The target is a FeoA family protein from an unclassified Hydrogenobaculum, and the binder is a nanobody, a small single-domain antibody. Residues are numbered sequentially along each chain, not by an antibody scheme.

Target sequence: MRLVEATQDKELKIKGYVVKGHNENPGWKRKLISMGIVPGVSVKILRKDDRNMILKVYNSRISICNCLADKVEVE

Starting nanobody: QVQLQESGGGLVQPGGSLRLSCAASGTTISDHFMGWYRQAPGKERELVASIDSDGDTYYAESVEGRFTISRDNVKNTLYLQMNSLKPEDTAMYYCRDFQANSWGQGTQVTVSS

Here is the predicted structure of the unmutated complex.
């Protein structure tokens, strides 16, 4: 499922990115990698609204837009 | 406890090549998302290259075509092959294991005539 659609306060494991019909080096992918949102890492949605969410990644809280969360697959 | 140790840095002339190594202990990196970052004086640390568990790679635009990330699962070591080096590549280079949220201590690369 997409991270944007995932349940709040549940431990989620990043599965991968949505790569359909796009180049290998999109700017959003670099941004996600730099933030530590990569396959095999666990995250938790602490808060979300109709535009943004706050994620716990490691021991840090980060904000991402739902547009970026829609690029991420979780399980 | 996880430890990452970088090596292979040094002084090289423009156009030269270096191969960085990152030896890992306390974890097995074969199925980890790994990366190389660099930090030049007065600048923020930036992602240079990464490799996922399936071997898919990512490169910053400034190094694409010149740098190659790879992994040796037998030696539990991450590599960065750096070719066609430029003065702009001068920085401290750091290895990162994303699953362990661990960083190495860095190895200095200096590209100067």
């Amino acid at each position: 499922m997409r991270l944007v659609e995932a349940t709040q306060d549940k431990e989620l494991k990043i599965k991968g990115y949505v790569v359909k019909g796009h180049n290998e080096n999109p700017g959003w992918k670099r941004k996600l990698i730099s933030m530590g949102i990569v396959p095999g890492v666990s995250v938790k949605i602490l808060r979300k609204d109709d535009r943004n969410m706050i994620l716990k990644v490691y021991n840090s809280r980060i904000s991402i837009c739902n547009c970026l969360a829609d690029k991420v697959e979780v399980e | 406890q996880v430890q990452l140790q970088e090596s292979g840095g040094g002084l090289v002339q423009p156009g030269g090549s270096l191969r960085l190594s990152c030896a890992a202990s306390g974890t097995t990196i074969s199925d980890h998302f790994m990366g190389w970052y660099r930090q030049a004086p007065g600048k923020e640390r930036e992602l240079v290259a990464s490799i996922d568990s399936d071997g898919d790679t990512y490169y910053a635009e400034s190094v694409e075509g010149r740098f190659t990330i790879s992994r040796d699962n037998v030696k539990n070591t991450l590599y960065l092959q750096m070719n066609s080096l430029k003065p702009e590549d001068t920085a401290m280079y750091y290895c990162r294991d994303f699953q362990a949220n661990s960083w190495g201590q860095g190895t200095q690369v200096t590209v100067s005539s």

Every structure and every binding effect described here was computed; none was measured in a laboratory.

Trial 1 changed N to L at position 101, in the CDR3 loop. In silico, this substitution should lower affinity for the target by a wide margin, so the incumbent stayed. The binder's N101 had packed against the target's Y58. With L101, the model could not place the interface reliably, so no new contact can be blamed. One plausible reason is that leucine is greasy and lacks asparagine's polar amide, which may suit this spot beside a tyrosine.

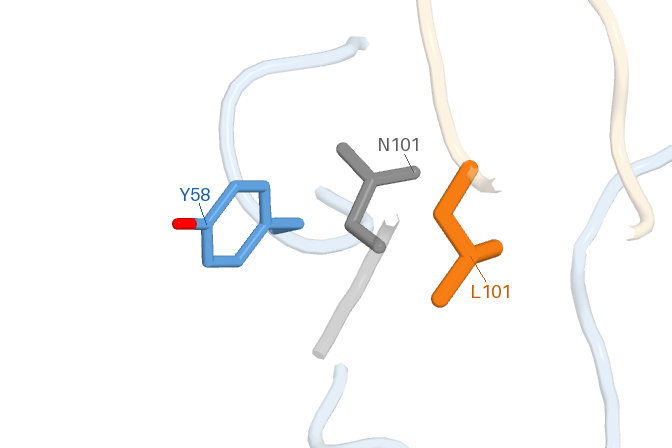
N to L at position 101 in close-up, with the old side chain in gray, the new one in orange and the target's Y58 in blue. In every panel, a dashed line is a polar contact in that particular model; the description keeps to bonds found in a majority of the models.

Trial 2 moved to another CDR3 residue, F to M at position 98. After this substitution, the binder likely binds far more loosely, and it was not kept. F98 had packed on the target's I33, G36 and V38, while its backbone hydrogen-bonded to the target's Y58. No trustworthy arrangement emerged for M98. Methionine is hydrophobic but has no ring, so the loss probably reflects the missing flat aromatic face.

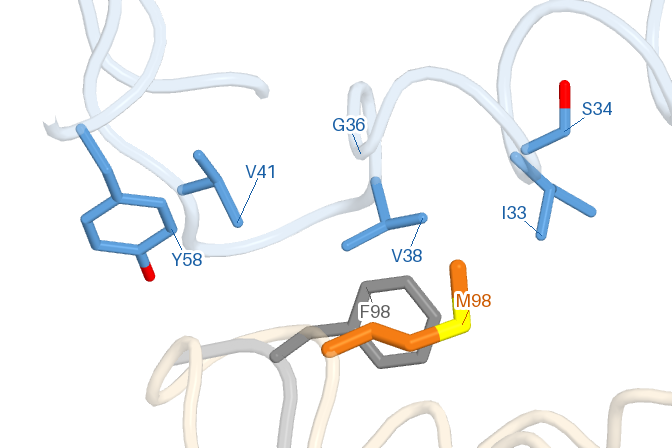
F to M at position 98, shown with the target's I33, S34, G36, V38, V41 and Y58.

Trial 3 turned to CDR1, with F to A at position 33. The substitution likely makes the binder, relative to the running best, a looser binder, and the incumbent remained in place. F33 had covered the target's I33, V38 and P39, a hydrophobic trio. Alanine is too small to fill the space of a phenyl ring, which is the likely cause, although the predicted pose for A33 was too uncertain to confirm it.

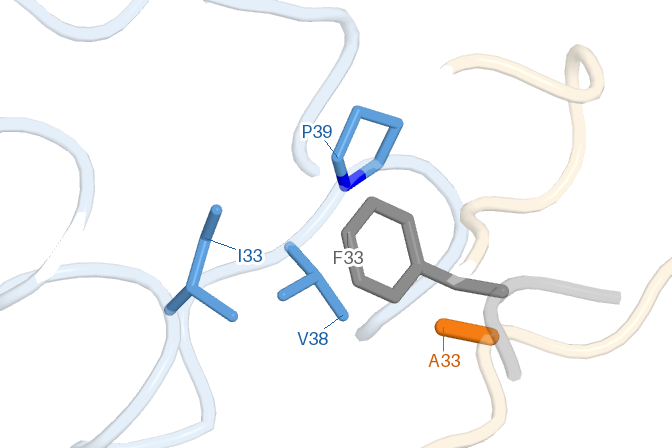
F to A at position 33, shown with the target's I33, V38 and P39.

Trial 4 took Y to F at position 58, in CDR2. Predicted binding affinity following this substitution turned out higher, and the design became the new incumbent. Y58 had packed on the target's N25, R30 and I33. F58 kept all three and added K29. The two side chains differ only by a hydroxyl, so a plausible reading is that the plain ring suits this patch better than one carrying a polar group.

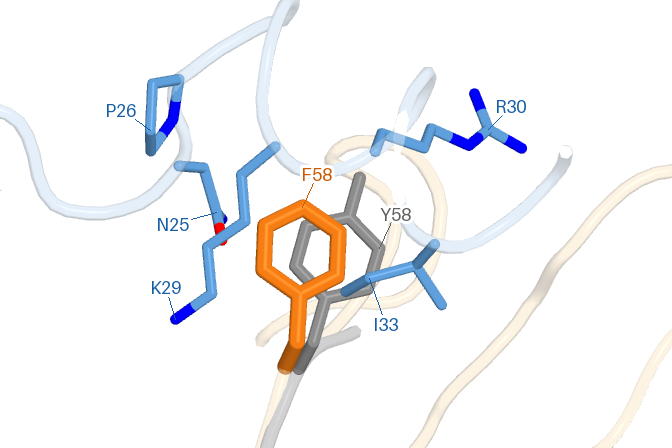
Y to F at position 58, shown with the target's N25, P26, K29, R30 and I33.

Trial 5 tested S to Q at position 50, also in CDR2. The predicted affinity conferred by this substitution trails that of the running best by a long way, so the incumbent, now carrying F58, held. S50 had made only a marginal contact with the target's I33. Glutamine is much bulkier and still polar, and may crowd a place where a small serine fitted. The model gave no dependable position for it, so that remains a guess.

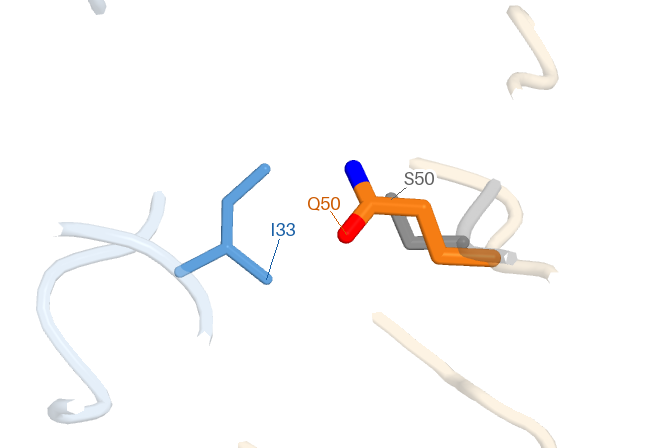
S to Q at position 50, shown with the target's I33.

Trial 6 returned to CDR3 with F to T at position 98. Predicted binding of this binder to the target, given the substitution, drops sharply, and the change was dropped too. The whole pose moved. T98 packed on the target's V38 and V41, and its side chain hydrogen-bonded to the backbone of P39. Elsewhere, the binder's D52 and D56 gained salt bridges with the target's K29, and Y59 gained a backbone hydrogen bond to R30. In exchange, Y37 lost its hydrogen bond to the backbone of S34, E46 its salt bridge with R30, and L47 its backbone hydrogen bond to R30. Threonine is small and has no ring, so it probably could not hold the original arrangement, and the new polar contacts did not make up for that.

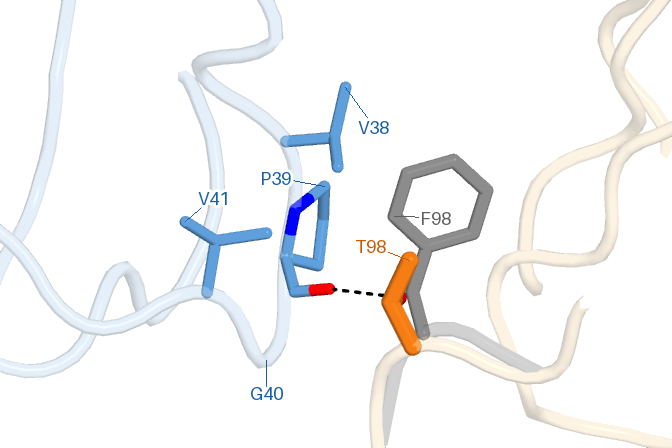
F to T at position 98, with the old binder laid onto the new pose and the target's V38, P39, G40 and V41 drawn.

Trial 7 combined two substitutions, F to Q at position 58 in CDR2 and R to Q at position 96 in CDR3. In silico, the pair should lower affinity for the target severely, and the incumbent stayed. F58 had packed on the target's N25, K29, R30 and I33, whereas R96 had only grazed I33, S34, G36 and Y58. Neither glutamine could be placed with confidence. Swapping a ring for a polar chain at position 58 is a likely source of trouble, but losing the positive charge at position 96 may matter as well, and the trial cannot separate them.

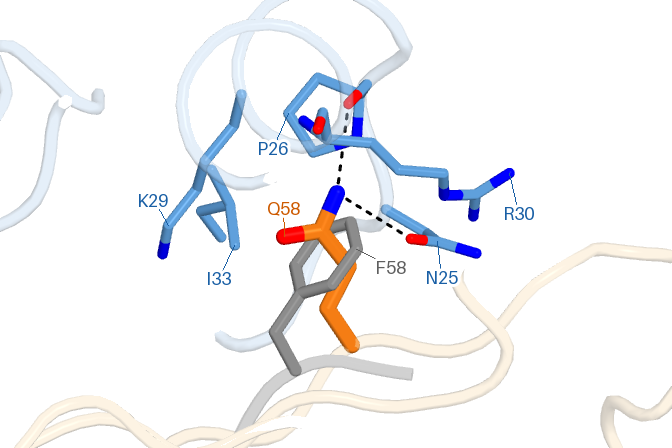
F to Q at position 58, shown with the target's N25, P26, K29, R30 and I33.

Trial 8 kept an aromatic residue at the same CDR2 site, F to W at position 58. After this substitution, the binder likely binds much more loosely, so F58 was retained. W58 still packed on the target's N25, R30 and I33 but no longer on K29. Contacts further away also went: Y37 to the backbone of S34, E46 to R30, and the backbone of L47 to R30. Tryptophan's larger ring system was probably too big to fit without disturbing its surroundings.

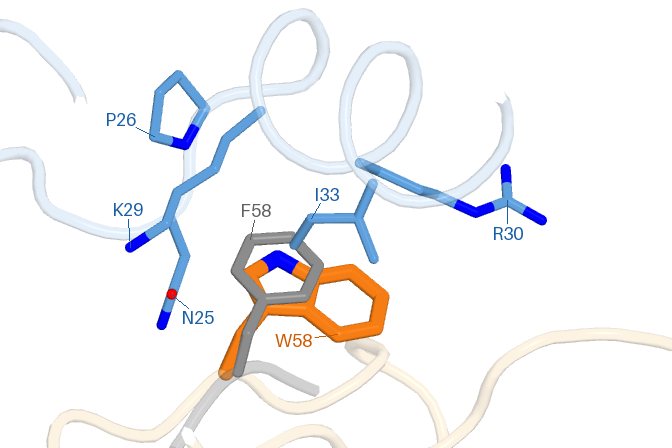
F to W at position 58, shown with the target's N25, P26, K29, R30 and I33.

Trial 9 revisited CDR1 with F to I at position 33. The substitution likely makes the binder, relative to the running best, a far looser binder, and it was set aside. Isoleucine is hydrophobic, as the target's I33, V38 and P39 would seem to invite, but it has no flat ring to lay over them. That is the probable shortfall, though the pose was too unsure to show it directly.

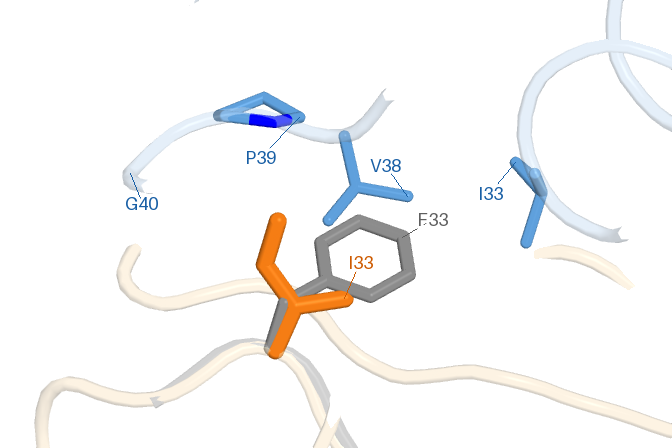
F to I at position 33, with the variant laid onto the earlier design's pose and the target's I33, V38, P39 and G40 drawn.

Trial 10 paired Y to L at position 59 in CDR2 with F to L at position 98 in CDR3. Predicted binding affinity following the pair turned out much lower, and the incumbent was unchanged. Y59 had contributed a backbone hydrogen bond to the target's N25, and F98 its packing on I33, G36 and V38. Both leucines lack a ring, which may be the problem, but this trial alone cannot say which position did the damage.

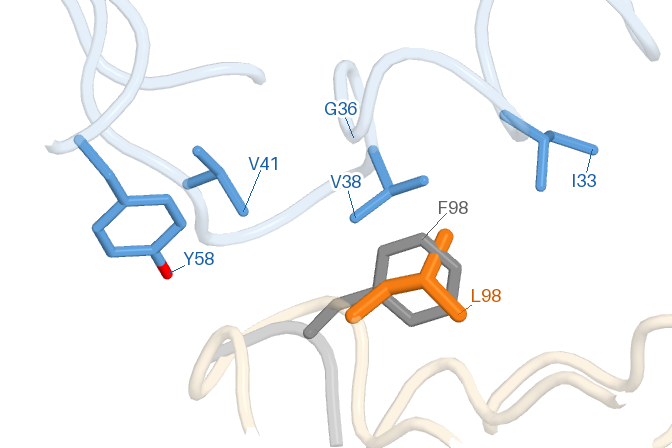
F to L at position 98, shown with the target's I33, G36, V38, V41 and Y58.

Trial 11 put a larger aromatic at the CDR3 site, F to W at position 98. The predicted affinity conferred by this substitution falls far short of the running best, so F98 stayed. The model found no reliable home for W98 near the target's I33, G36 and V38. Since tryptophan keeps the aromatic character, its extra bulk is the likelier culprit.

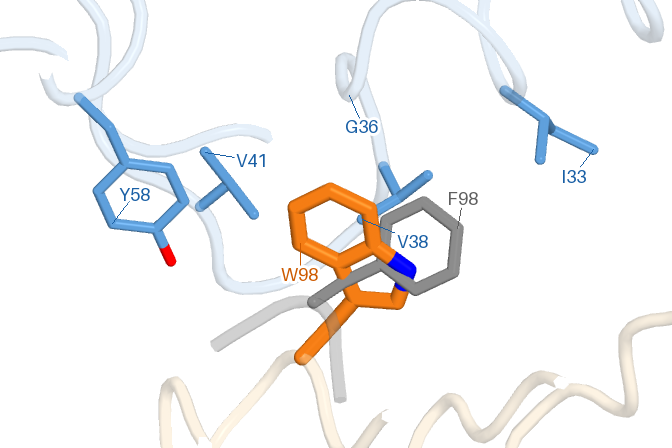
F to W at position 98, shown with the target's I33, G36, V38, V41 and Y58.

Trial 12 made F to L at position 98 on its own. Predicted binding of this binder to the target, given the substitution, drops steeply, and the incumbent stood. This isolates one half of trial 10: L98 alone is predicted to be very harmful, while the effect of L59 remains unknown. As with methionine, a greasy side chain without a ring seems a poor stand-in for phenylalanine.

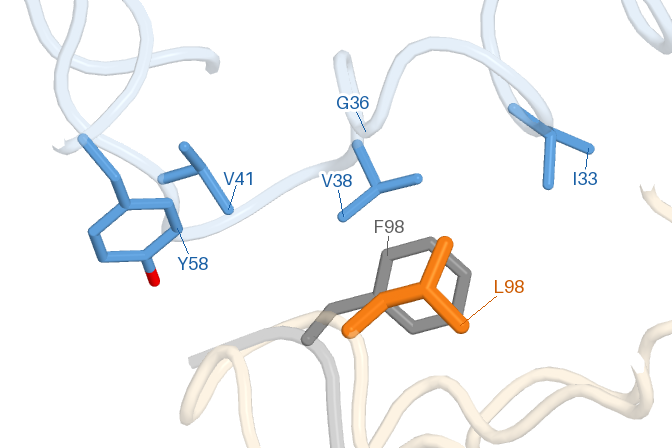
F to L at position 98 made alone, shown with the target's I33, G36, V38, V41 and Y58.

Trial 13 joined I to V at position 29 in CDR1 with F to Y at position 58 in CDR2. In silico, the pair should lower affinity for the target considerably, and neither was adopted. Position 29 had no steady target contact before or after. Y58 hydrogen-bonded to the target's K29 and packed on K29 and I33, but packing on N25 and R30 disappeared, as did the links from E46 and the L47 backbone to R30. The hydroxyl's new bond apparently did not repay those losses, which agrees with trial 4, though I29V could also have contributed.

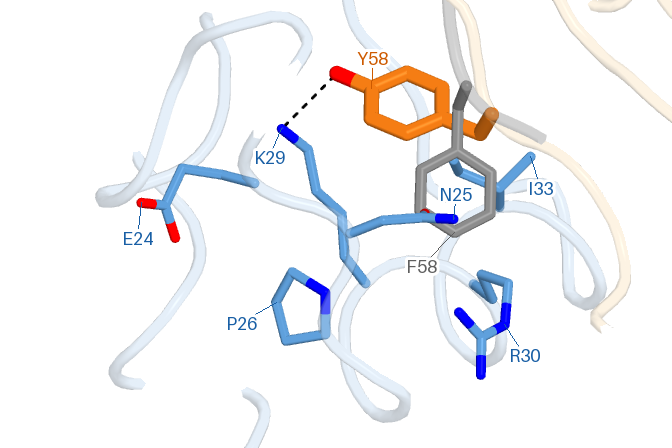
F to Y at position 58, shown with the target's E24, N25, P26, K29, R30 and I33.

Trial 14 coupled S to G at position 50 with F to L at position 58, both in CDR2. After these substitutions, the binder likely binds far more loosely, and the incumbent carried on. S50 had hardly met the target's I33, while F58 had broad packing over N25, K29, R30 and I33. Leucine's missing ring may explain much of the fall, but glycine's added flexibility could play a part, and no dependable pose settles it.

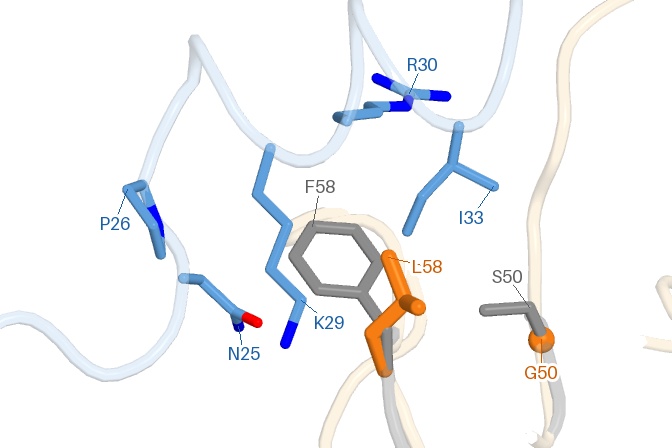
S to G at position 50 and F to L at position 58, with the variant laid onto the earlier design's pose and the target's N25, P26, K29, R30 and I33 drawn.

Trial 15 brought together F to Y at position 98 and A to N at position 100, both in CDR3. The pair likely makes the binder, relative to the running best, a tighter binder, and both substitutions were carried forward. Y98 kept the packing on the target's I33, G36 and V38 and the backbone hydrogen bond to Y58, and its side chain added a hydrogen bond to the backbone of I33. Y37's bond to the backbone of S34 was lost. N100 touched nothing steadily. The new bond is a plausible reason for the gain, but the two changes were not tested apart.

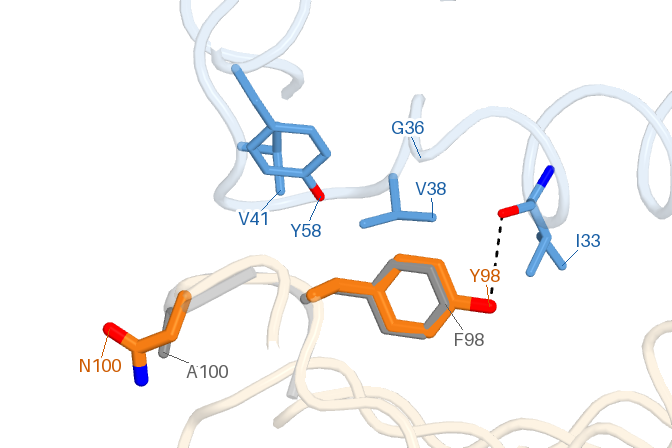
F to Y at position 98 and A to N at position 100, shown with the target's I33, G36, V38, V41 and Y58.

Trial 16 tried F to M at position 33 in CDR1. Predicted binding affinity following this substitution turned out much lower, so the incumbent, now with Y98 and N100, stayed. M33 still packed on the target's I33 and V38 but let go of P39. Y37 regained its bond to the backbone of S34, evidently without compensating. A flexible chain probably covers this surface less well than a rigid ring.

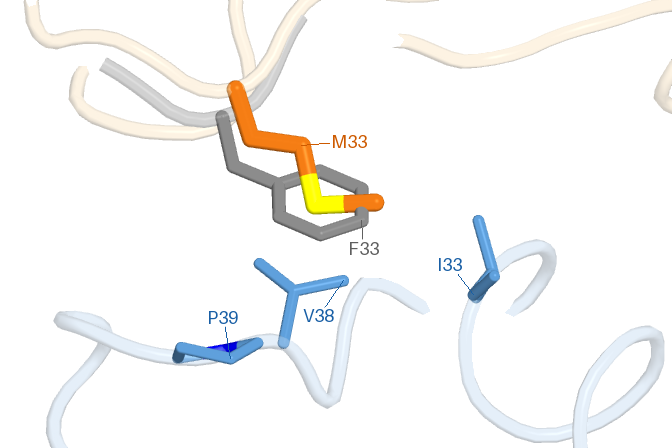
F to M at position 33, shown with the target's I33, V38 and P39.

Trial 17 placed a charge at the same site, F to D at position 33. The predicted affinity conferred by this substitution trails that of the running best by a large margin, and it was rejected. Aspartate is small and negatively charged, a poor match for the hydrophobic I33, V38 and P39 of the target. The uncertain pose offers no further detail.

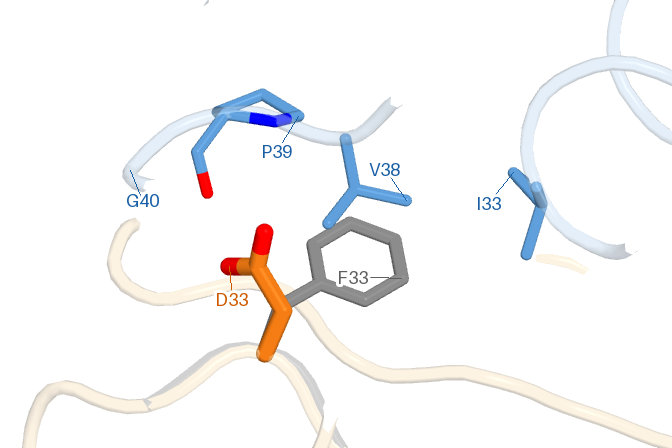
F to D at position 33, with the variant laid onto the earlier design's pose and the target's I33, V38, P39 and G40 drawn.

Trial 18 combined Y to F at position 98 with N to D at position 101, both in CDR3. Predicted binding of this binder to the target, given the pair, drops, and the incumbent held. F98 kept its packing and backbone bond but lost the side-chain hydrogen bond to the backbone of the target's I33. D101 still packed on the target's Y58. Y37 gained contact with S34, and A60 with R30. The lost bond is a reasonable suspect, yet aspartate's new charge may share the blame.

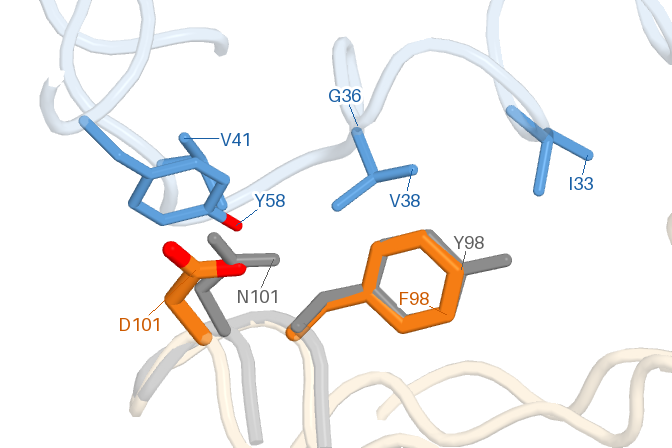
Y to F at position 98 and N to D at position 101, shown with the target's I33, G36, V38, V41 and Y58.

Trial 19 changed N to Y at position 101 in CDR3. In silico, this substitution should lower affinity for the target, and N101 was kept. Y101 still packed on the target's Y58 and even gained a hydrogen bond to S60, but the backbone bond from the binder's Y98 to the target's Y58 vanished. The much larger side chain may have pushed the loop out of its favored position.

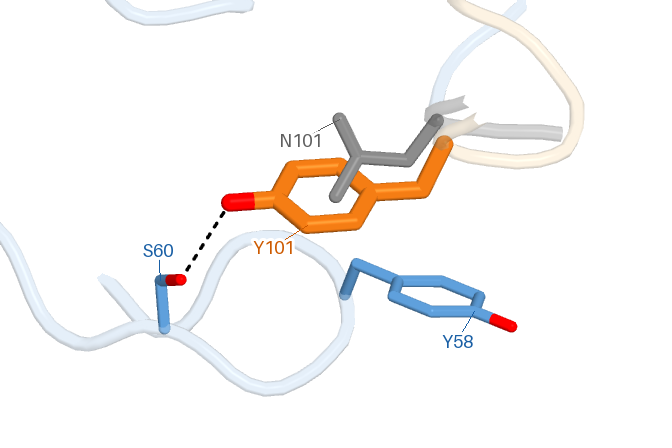
N to Y at position 101, shown with the target's Y58 and S60.

The best design overall was therefore the one from trial 15, which differs from the start by Y58F, F98Y and A100N. It is predicted to bind far better than the starting nanobody, with moderate confidence in its modelled interface.

Final nanobody: QVQLQESGGGLVQPGGSLRLSCAASGTTISDHFMGWYRQAPGKERELVASIDSDGDTFYAESVEGRFTISRDNVKNTLYLQMNSLKPEDTAMYYCRDYQNNSWGQGTQVTVSS

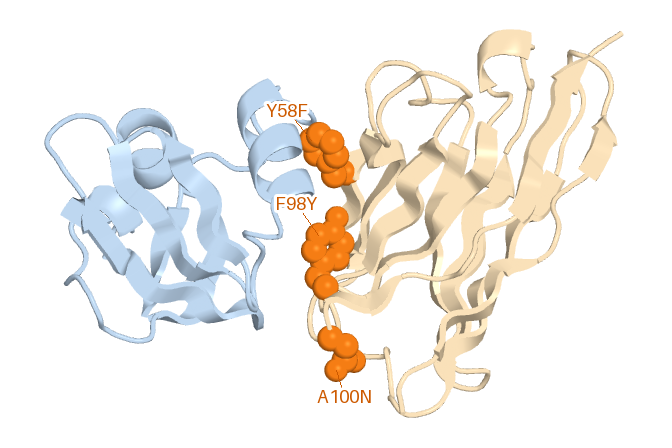
The whole final complex, with the target in pale blue, the binder in pale orange and the side chains that differ from the start as orange spheres.

What the predictions favor for this target is a set of well-sized aromatic rings around its I33. Position 33 calls for phenylalanine over the target's I33, V38 and P39; alanine, isoleucine, methionine and aspartate all fared worse there. Position 58 favors phenylalanine against N25, K29, R30 and I33. Tryptophan looked too large, and tyrosine was inferior in trial 4's direct comparison. Glutamine and leucine also did poorly, though only alongside other changes.

Position 98 needs a single ring beside I33, G36 and V38. Methionine, threonine, leucine and tryptophan each failed alone in the predictions. Tyrosine looks best, probably because it can also bond to the backbone of I33, but its gain came together with N100. Position 101 is best left as asparagine next to the target's Y58: leucine and tyrosine each lowered predicted affinity, as did aspartate in a pair. Position 50, at the margin, seems to prefer its small serine to glutamine.

The things to avoid are ringless replacements at the three aromatic positions, oversized tryptophan at 58 or 98, and trust in a new polar contact that costs established ones. Several variants gained hydrogen bonds or salt bridges and were still predicted to bind less well.